# Designing a minibinder against a mycothiol-dependent isomerase domain protein

The target is the mycothiol-dependent maleylpyruvate isomerase metal-binding domain-containing protein from Actinomycetes.

Target sequence: MDHEARWYAIEQERLHLADMLESLTPHEWDAPSLCEGWRVRDVAAHVALGANPPLRAAAREAIRTYGRFNKMNQALGIAYGSRPVDQIVAALRKHAASRKLPPITNQRNILADTLIHAQDIALPLSRDHHMPVELARDSADRLWEMIWPMWAKRRYRGVRFTATDTAWSAGRGSDVHGPISALLMVLGGRRATLSHLSGDGLPHLTPRV

Starting binder sequence: FSRRDLRELKRLVRRFNDDDDHGFSEEDARRFRRLFRKALRRARRDPDARRAAAILAAAAFFNGFGYFDDD

Predicted structure:
Amino acid sequence: MDHEARWYAIEQERLHLADMLESLTPHEWDAPSLCEGWRVRDVAAHVALGANPPLRAAAREAIRTYGRFNKMNQALGIAYGSRPVDQIVAALRKHAASRKLPPITNQRNILADTLIHAQDIALPLSRDHHMPVELARDSADRLWEMIWPMWAKRRYRGVRFTATDTAWSAGRGSDVHGPISALLMVLGGRRATLSHLSGDGLPHLTPRV
Amino acid sequence: FSRRDLRELKRLVRRFNDDDDHGFSEEDARRFRRLFRKALRRARRDPDARRAAAILAAAAFFNGFGYFDDD
């Protein structure tokens, strides 16, 4: 995917997310997301922060939580998610075209983050939120290639993923196939899309439960 | 927070920011954690450590995708 096209896609996906967020009821904003410990409002705030990173707050939370990543991340998301929801949506729209990167990240991670977190909001609410096939494929490549923090090649050793709606495959072993959007969510560690997948490799995707 | 620590941080930032990065290795992850822990211990009194802590914390927050199983 072209670098300029990917920035355009990020802007469009931020705006599409903002549109969905504006339609939410107060109860939906407070509902649990697919991210453990984060409400829908907390995930939305996290995506908005990626467009304008709050480095001083991140340092403060890291110090307060003694660098425990999950606790630090949960606390930052909750702090910014507790702001008025109109401010969360406004920040997302205001910075939709922003090309600012948080330290130690890149454009591909921001696109994947935006796509995955939109589903972290939409799926628990039973809302349809479109994930473009081309963007999902681009992000699936990224998550398969990266080591920290996803470790997809290690976590899914013995599985071959095959998309049914685009030319994409990764890994070796027992077959798992389905829509690329559902595969992307699995690569991101989510189980909510397993019902959209097929193949003899499905038992390998839930080794702990 | 030493000059060597700052150079190591710069190298980690470069490796992470590469759009074609296939190999933020297990060793790179250990270096990240070591630098982060060191920066946190010194952050109250050392401005370089505080800045390093901010960079490393932001990296953890924005690259986790809301999911940290391997931490």

Every structure and change in binding described here is computed rather than measured.

## The loops and their neighbouring helices

Does changing the binder's alanine 59 to glutamate and tyrosine 67 to phenylalanine disrupt its association with the target?

Result: Yes, association is predicted to be disrupted, so the starting design remains the parent, the design on which the next variant is built. In the parent, Ala59 in the third helix rests against target Ile104, and Tyr67 in the tail meets target Met150 and Gly189. The variant cannot be placed reliably on the target, so its contacts are unknown. A charge beside nonpolar Ile104 is a plausible problem, but either replacement could be responsible.

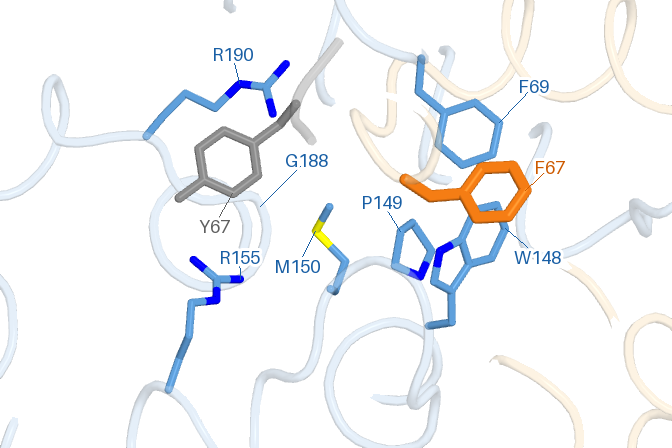
Tyrosine 67 to phenylalanine, with the variant laid onto the parent's pose, the old side chain gray, the new one orange, and target residues including Trp148, Met150 and Arg190 blue. Dashes in these pictures mark polar contacts in a single prediction; only those that persist from model to model count as bonds in the text.

How does changing glycine 23 to valine affect affinity for the target?

Result: It probably raises it, according to the prediction, and this variant becomes the parent. Gly23, in the binder's first loop, has no lasting partner, whereas valine lies against target Ile147. Nearby, binder Asp19 and Asp20 gain hydrogen bonds to target Asn106 and His3, respectively. Valine may both add nonpolar contact and steady a flexible loop.

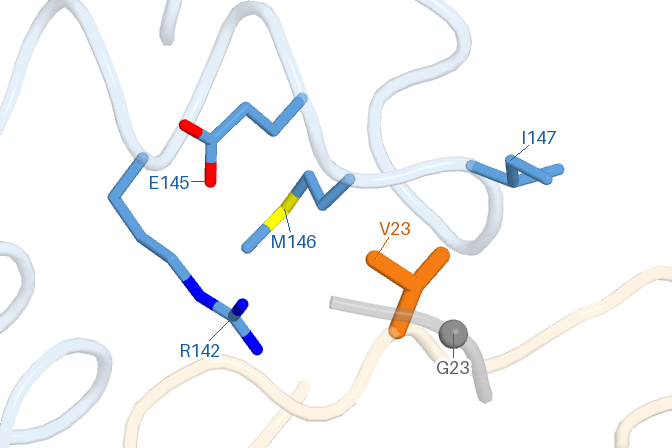
Glycine 23 to valine near target Met146 and Ile147, with the old binder laid onto the new pose.

Is binding impaired by changing arginine 33 to histidine?

Result: Not at all; predicted binding is enhanced, and the replacement is carried forward. Arg33 in the second helix makes no consistent contact. Histidine sits against target Phe69 and hydrogen-bonds to target Trp148, suggesting that a compact polar ring suits this aromatic patch better than a long, charged chain.

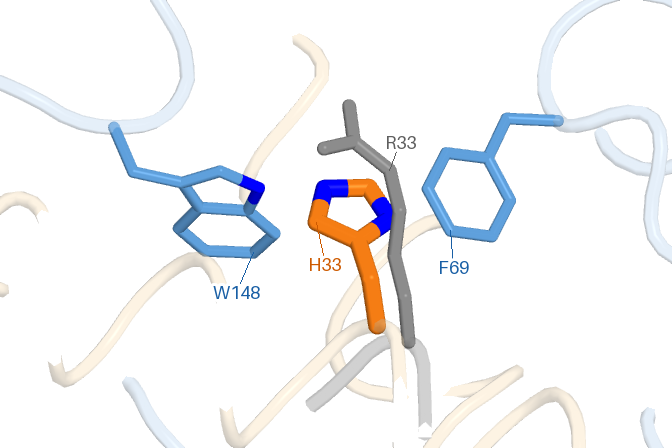
Arginine 33 to histidine beside target Phe69 and Trp148.

Does changing asparagine 17 to leucine and aspartate 21 to glycine disrupt association?

Result: Yes, modelled association is severely disrupted, and the parent stays. Asn17 in the first helix hydrogen-bonds to the backbone of target Pro102 and Thr105, which a leucine side chain cannot do. Asp21 in the loop forms a salt bridge with target Arg108 and a backbone hydrogen bond to Arg142, while glycine only grazes the surface. Both losses may matter, though their shares cannot be separated.

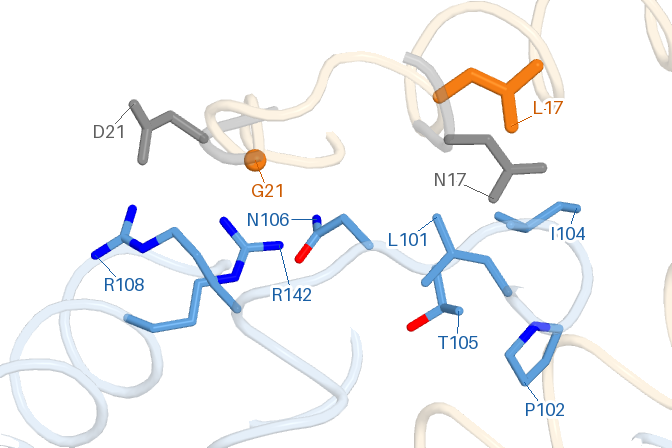
Asparagine 17 to leucine and aspartate 21 to glycine, with target Pro102, Thr105, Arg108 and Arg142.

## The third and first helices

How does changing phenylalanine 61 to lysine affect affinity?

Result: It is expected to lower it, so the parent is retained. Phe61 in the third helix fills a pocket lined by target Trp38, His46, Leu49, Asn73 and Leu76. Lysine keeps only His46 and Leu76. Its narrow chain probably fills the space poorly while bringing a charge into largely nonpolar surroundings.

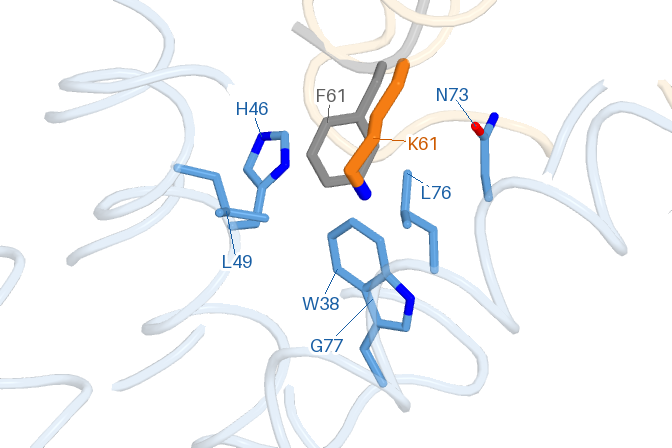
Phenylalanine 61 to lysine among target Trp38, His46, Leu49 and Leu76.

Is binding impaired by changing leucine 9 to histidine?

Result: Yes, predicted binding is greatly impaired, and leucine stays. Leu9 in the first helix only brushes target Ile104, and histidine finds no stable partner, so direct contacts do not explain so large a loss. Distant binder residues Phe36 and Phe68 also change their contacts, which may mean that leucine supports the binder's own fold.

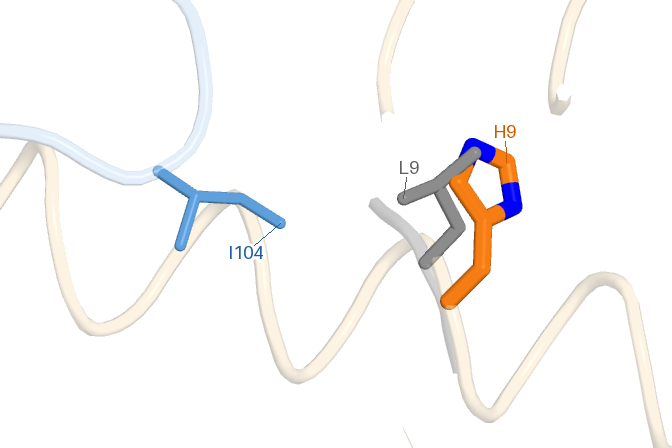
Leucine 9 to histidine near target Ile104.

Does changing valine 13 to proline disrupt association?

Result: Yes, computed association is disrupted, and the variant is set aside. Both residues touch target Ile104, so the local partner is unchanged. Proline lacks the backbone amide hydrogen that a helix uses for its internal bonds, and it probably distorts the first helix.

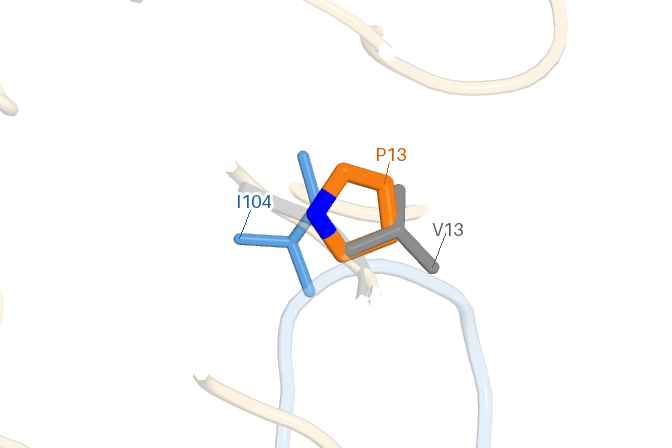
Valine 13 to proline beside target Ile104.

## The first loop and the end of the third helix

How does changing phenylalanine 24 to methionine affect affinity?

Result: It probably leaves it unchanged, as modelled, and the parent keeps phenylalanine. Phe24 in the first loop touches target Ile104 and Trp148, while methionine touches only Trp148. A flexible nonpolar chain against the tryptophan appears to be an adequate substitute for the ring.

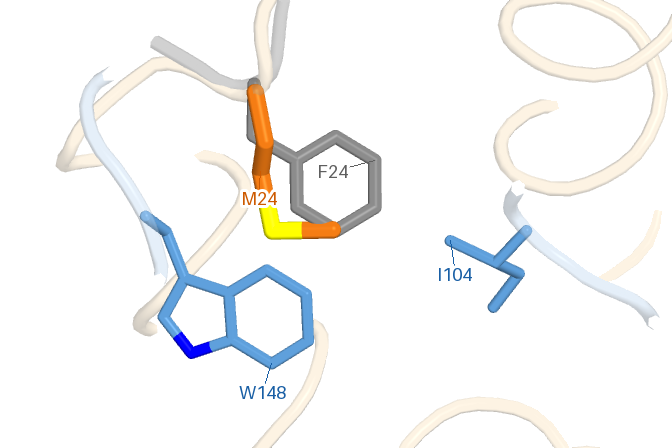
Phenylalanine 24 to methionine with target Ile104 and Trp148.

Is binding impaired by changing phenylalanine 62 to tyrosine?

Result: No, predicted binding is preserved, though without a gain the parent stays. Phe62 in the third helix lies among target His46, Leu49, Gly50, Pro53, Pro54 and Pro102. Tyrosine adds a hydrogen bond to the Gly50 backbone but gives up Leu49 and Pro54. The new bond and the lost packing may roughly cancel.

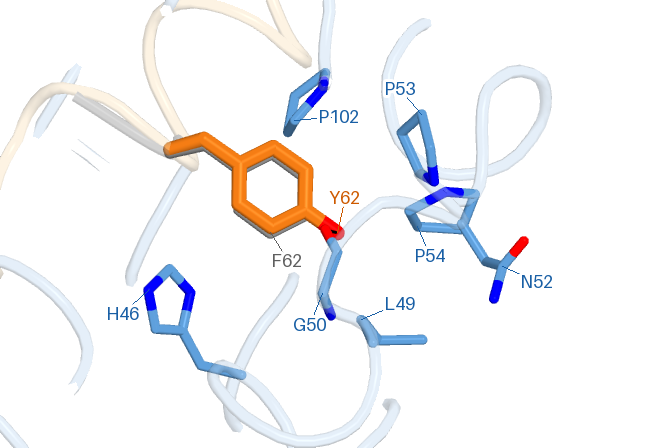
Phenylalanine 62 to tyrosine among target His46, Gly50, Pro53 and Pro102.

Does changing aspartate 20 to serine disrupt association?

Result: Yes, association is expected to be disrupted, and aspartate is kept. Asp20 hydrogen-bonds to target His3, makes a backbone hydrogen bond to Asn106, and lies against Gln107 and Arg108. Serine touches Asn106 and Arg108 without those bonds, and its binder neighbours Asp19 and Asp21 lose backbone hydrogen bonds too. The carboxylate may help position the whole loop on this polar, positively charged surface.

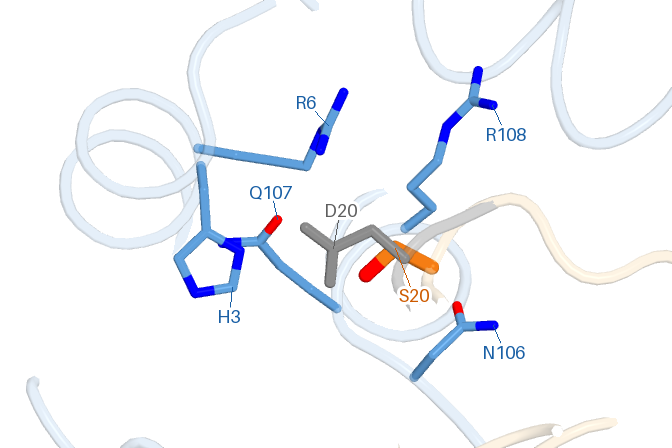
Aspartate 20 to serine near target His3, Asn106, Gln107 and Arg108.

## Along the second and third helices

How does changing phenylalanine 36 to tyrosine and alanine 53 to leucine affect affinity?

Result: It is predicted to raise it, and both replacements enter the parent. In the second helix, Tyr36 keeps the ring's contacts with target Ala62, Gly67 and Phe69 and adds a hydrogen bond to the Gly67 backbone. In the third, Leu53 reaches target Ala59, Ala62 and Ile63, where alanine has no regular contact. The added bond, the better coverage of a nonpolar patch, or both could explain the gain.

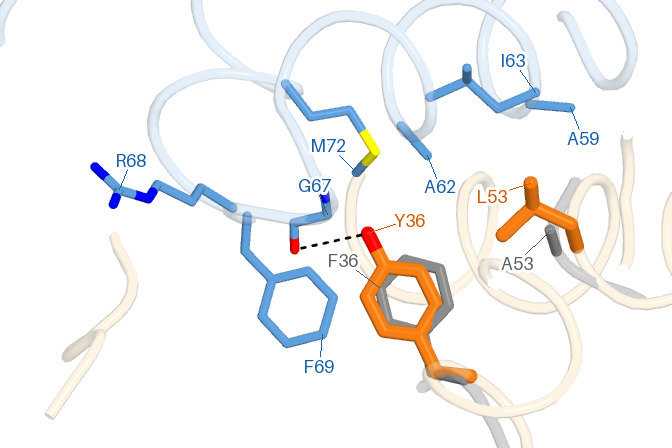
Phenylalanine 36 to tyrosine and alanine 53 to leucine, with target Ala59, Ala62, Ile63, Gly67 and Phe69.

Is binding impaired by changing leucine 12 to glutamine and phenylalanine 61 to asparagine?

Result: Yes, computed binding is severely impaired, and neither replacement is kept. Asn61 hydrogen-bonds to target His46 but loses the ring's packing throughout the pocket. In the first helix, Gln12 loses leucine's faint touch on target Ile104. An underfilled pocket would agree with the lysine variant at position 61, although glutamine may add a cost of its own.

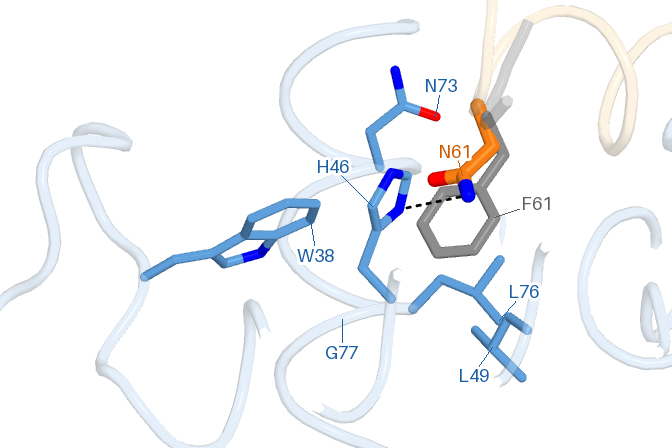
Phenylalanine 61 to asparagine among target Trp38, His46, Asn73 and Leu76.

Does changing phenylalanine 62 to lysine disrupt association?

Result: No, modelled association is essentially unaffected, and the parent stays. Lysine retains the ring's contacts with target His46 and Pro102 but loses Leu49, Gly50, Pro53 and Pro54. In exchange, it hydrogen-bonds to the His46 backbone and forms a salt bridge with target Asp113. As with tyrosine, new polar bonds seem to make up for reduced packing.

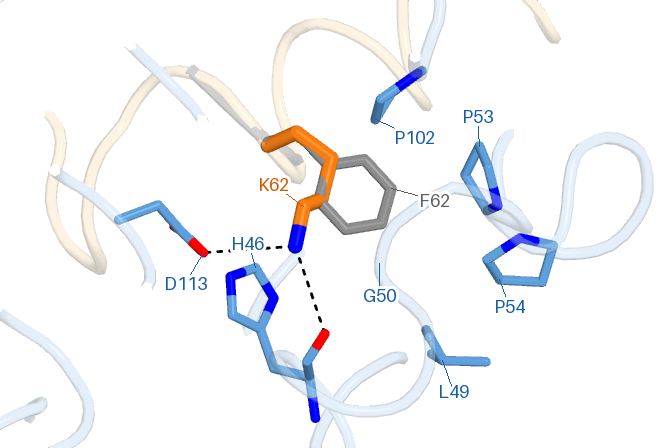
Phenylalanine 62 to lysine near target His46, Pro102 and Asp113.

How does changing aspartate 19 to methionine and phenylalanine 61 to threonine affect affinity?

Result: It probably lowers it, by this prediction, so the parent is unchanged. Met19 preserves aspartate's backbone hydrogen bond to target Asn106. Thr61 hydrogen-bonds to target Asn73 but no longer fills the pocket around Trp38, Leu49 and Leu76. The replacements are not separated here, but losing the ring is the likelier cause, given the other variants at position 61.

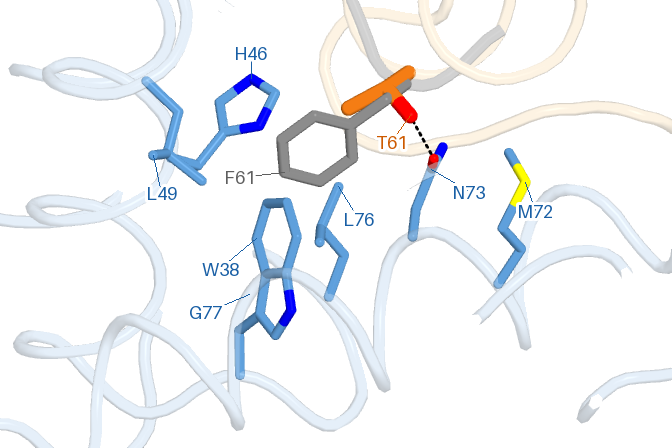
Phenylalanine 61 to threonine among target Trp38, Leu49, Asn73 and Leu76.

## From the first loop to the third helix

Is binding impaired by changing phenylalanine 24 to histidine and serine 25 to alanine?

Result: Yes, predicted binding is greatly impaired, and the variant is dropped. Phe24 lies against target Ile104 and Trp148 and shares a backbone hydrogen bond with Trp148, and histidine maintains none of this. Ala25 settles against target Ile147, which serine only skims. Since methionine is tolerated at position 24, histidine's polarity is a reasonable suspect, though alanine may also alter the loop.

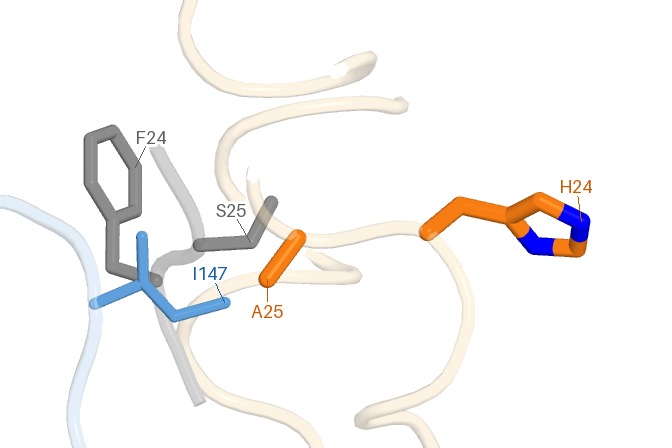
Phenylalanine 24 to histidine and serine 25 to alanine near target Ile147, with the old binder laid onto the new pose.

Does changing phenylalanine 24 to leucine and arginine 50 to phenylalanine disrupt association?

Result: No, association is predicted to be promoted, and this variant becomes the parent. Leu24 stays against target Trp148, though it loses the backbone bond and the Ile104 contact. In the third helix, Arg50 hardly reaches target Ala59, whereas Phe50 lies across Arg56, Ala59 and Ile63. The ring may help by covering nonpolar surface and removing a positive charge near target Arg56, but its contribution is not isolated.

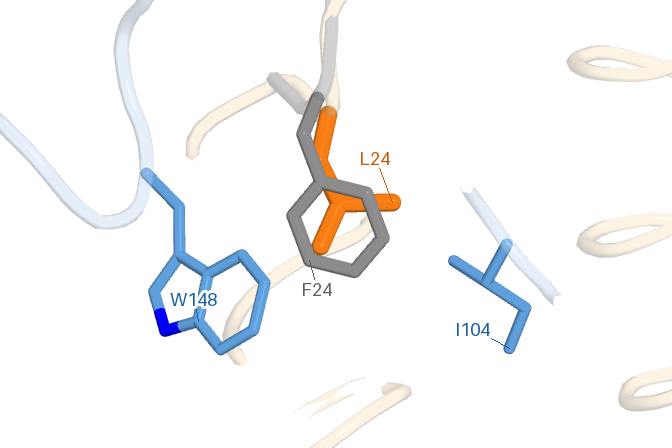
Phenylalanine 24 to leucine with target Ile104 and Trp148.

How does changing leucine 53 to glutamate affect affinity?

Result: It is expected to lower it sharply, so leucine is kept. Leu53 covers target Ala59, Ala62 and Ile63, while glutamate touches only Ala59. This nonpolar patch probably offers a carboxylate nothing in return for the water it must shed.

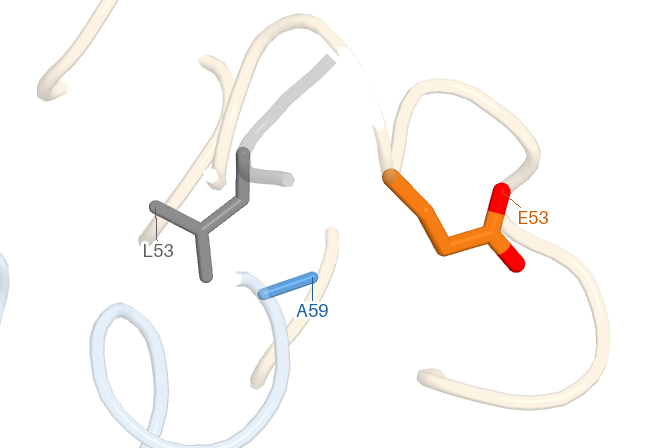
Leucine 53 to glutamate beside target Ala59, with the old binder laid onto the new pose.

Is binding impaired by changing the binder's alanine 58 to leucine?

Result: Yes, computed binding is impaired, and the parent stands. This third-helix alanine touches target Pro103, and leucine also reaches target Pro53, Pro54, Leu55 and Ala58. However, binder Phe62 loses target Pro53 and Pro54, and binder Tyr36 loses target Ala62. The larger side chain seems to gain its contacts by displacing others.

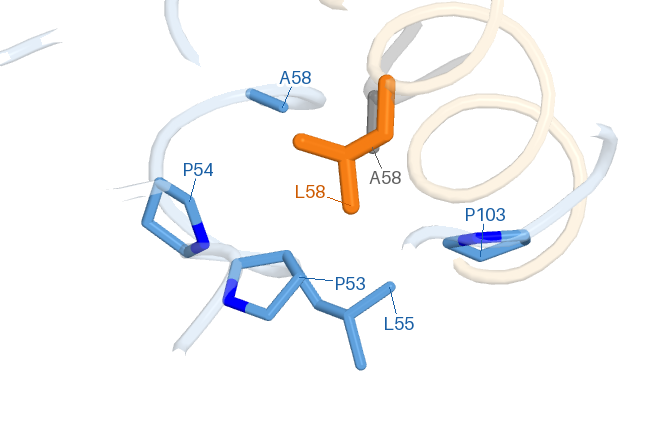
Alanine 58 to leucine among target Pro53, Pro54, Leu55, Ala58 and Pro103.

## The whole interface

The best design carries glycine 23 to valine, phenylalanine 24 to leucine, arginine 33 to histidine, phenylalanine 36 to tyrosine, arginine 50 to phenylalanine and alanine 53 to leucine. It is predicted to bind far better than the starting design, and its interface is modelled with confidence.

Final binder sequence: FSRRDLRELKRLVRRFNDDDDHVLSEEDARRFHRLYRKALRRARRDPDAFRALAILAAAAFFNGFGYFDDD

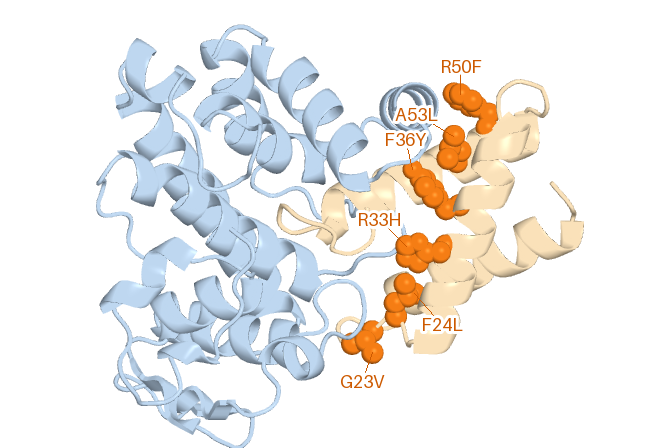
The final complex, with the target pale blue, the binder pale orange and the side chains that differ from the start as orange spheres.

The predictions favor a binder that covers the target's nonpolar patches with side chains of matching size. That means phenylalanine at binder position 61 for the pocket around target Trp38 and Leu76, and hydrophobic residues at 50 and 53 over target Ala59 and Ile63. Position 24 suits a nonpolar residue against target Trp148, with or without a ring. Position 62 is more permissive, accepting tyrosine or lysine, each of which finds a polar partner.

Around these patches, the predictions favor rings that can also hydrogen-bond, as binder His33 and Tyr36 do beside target Phe69. In the first loop, they favor valine over glycine at 23, and aspartates at 20 and 21 facing target His3 and Arg108. The evidence for positions 21, 36 and 50 comes only from paired replacements.

The changes to avoid, on these predictions, are polar or charged residues at binder position 61, glutamate at 53, histidine at 9, proline at 13 and extra bulk at 58. Paired replacements also cast doubt on histidine at 24, leucine at 17 and glutamate at 59.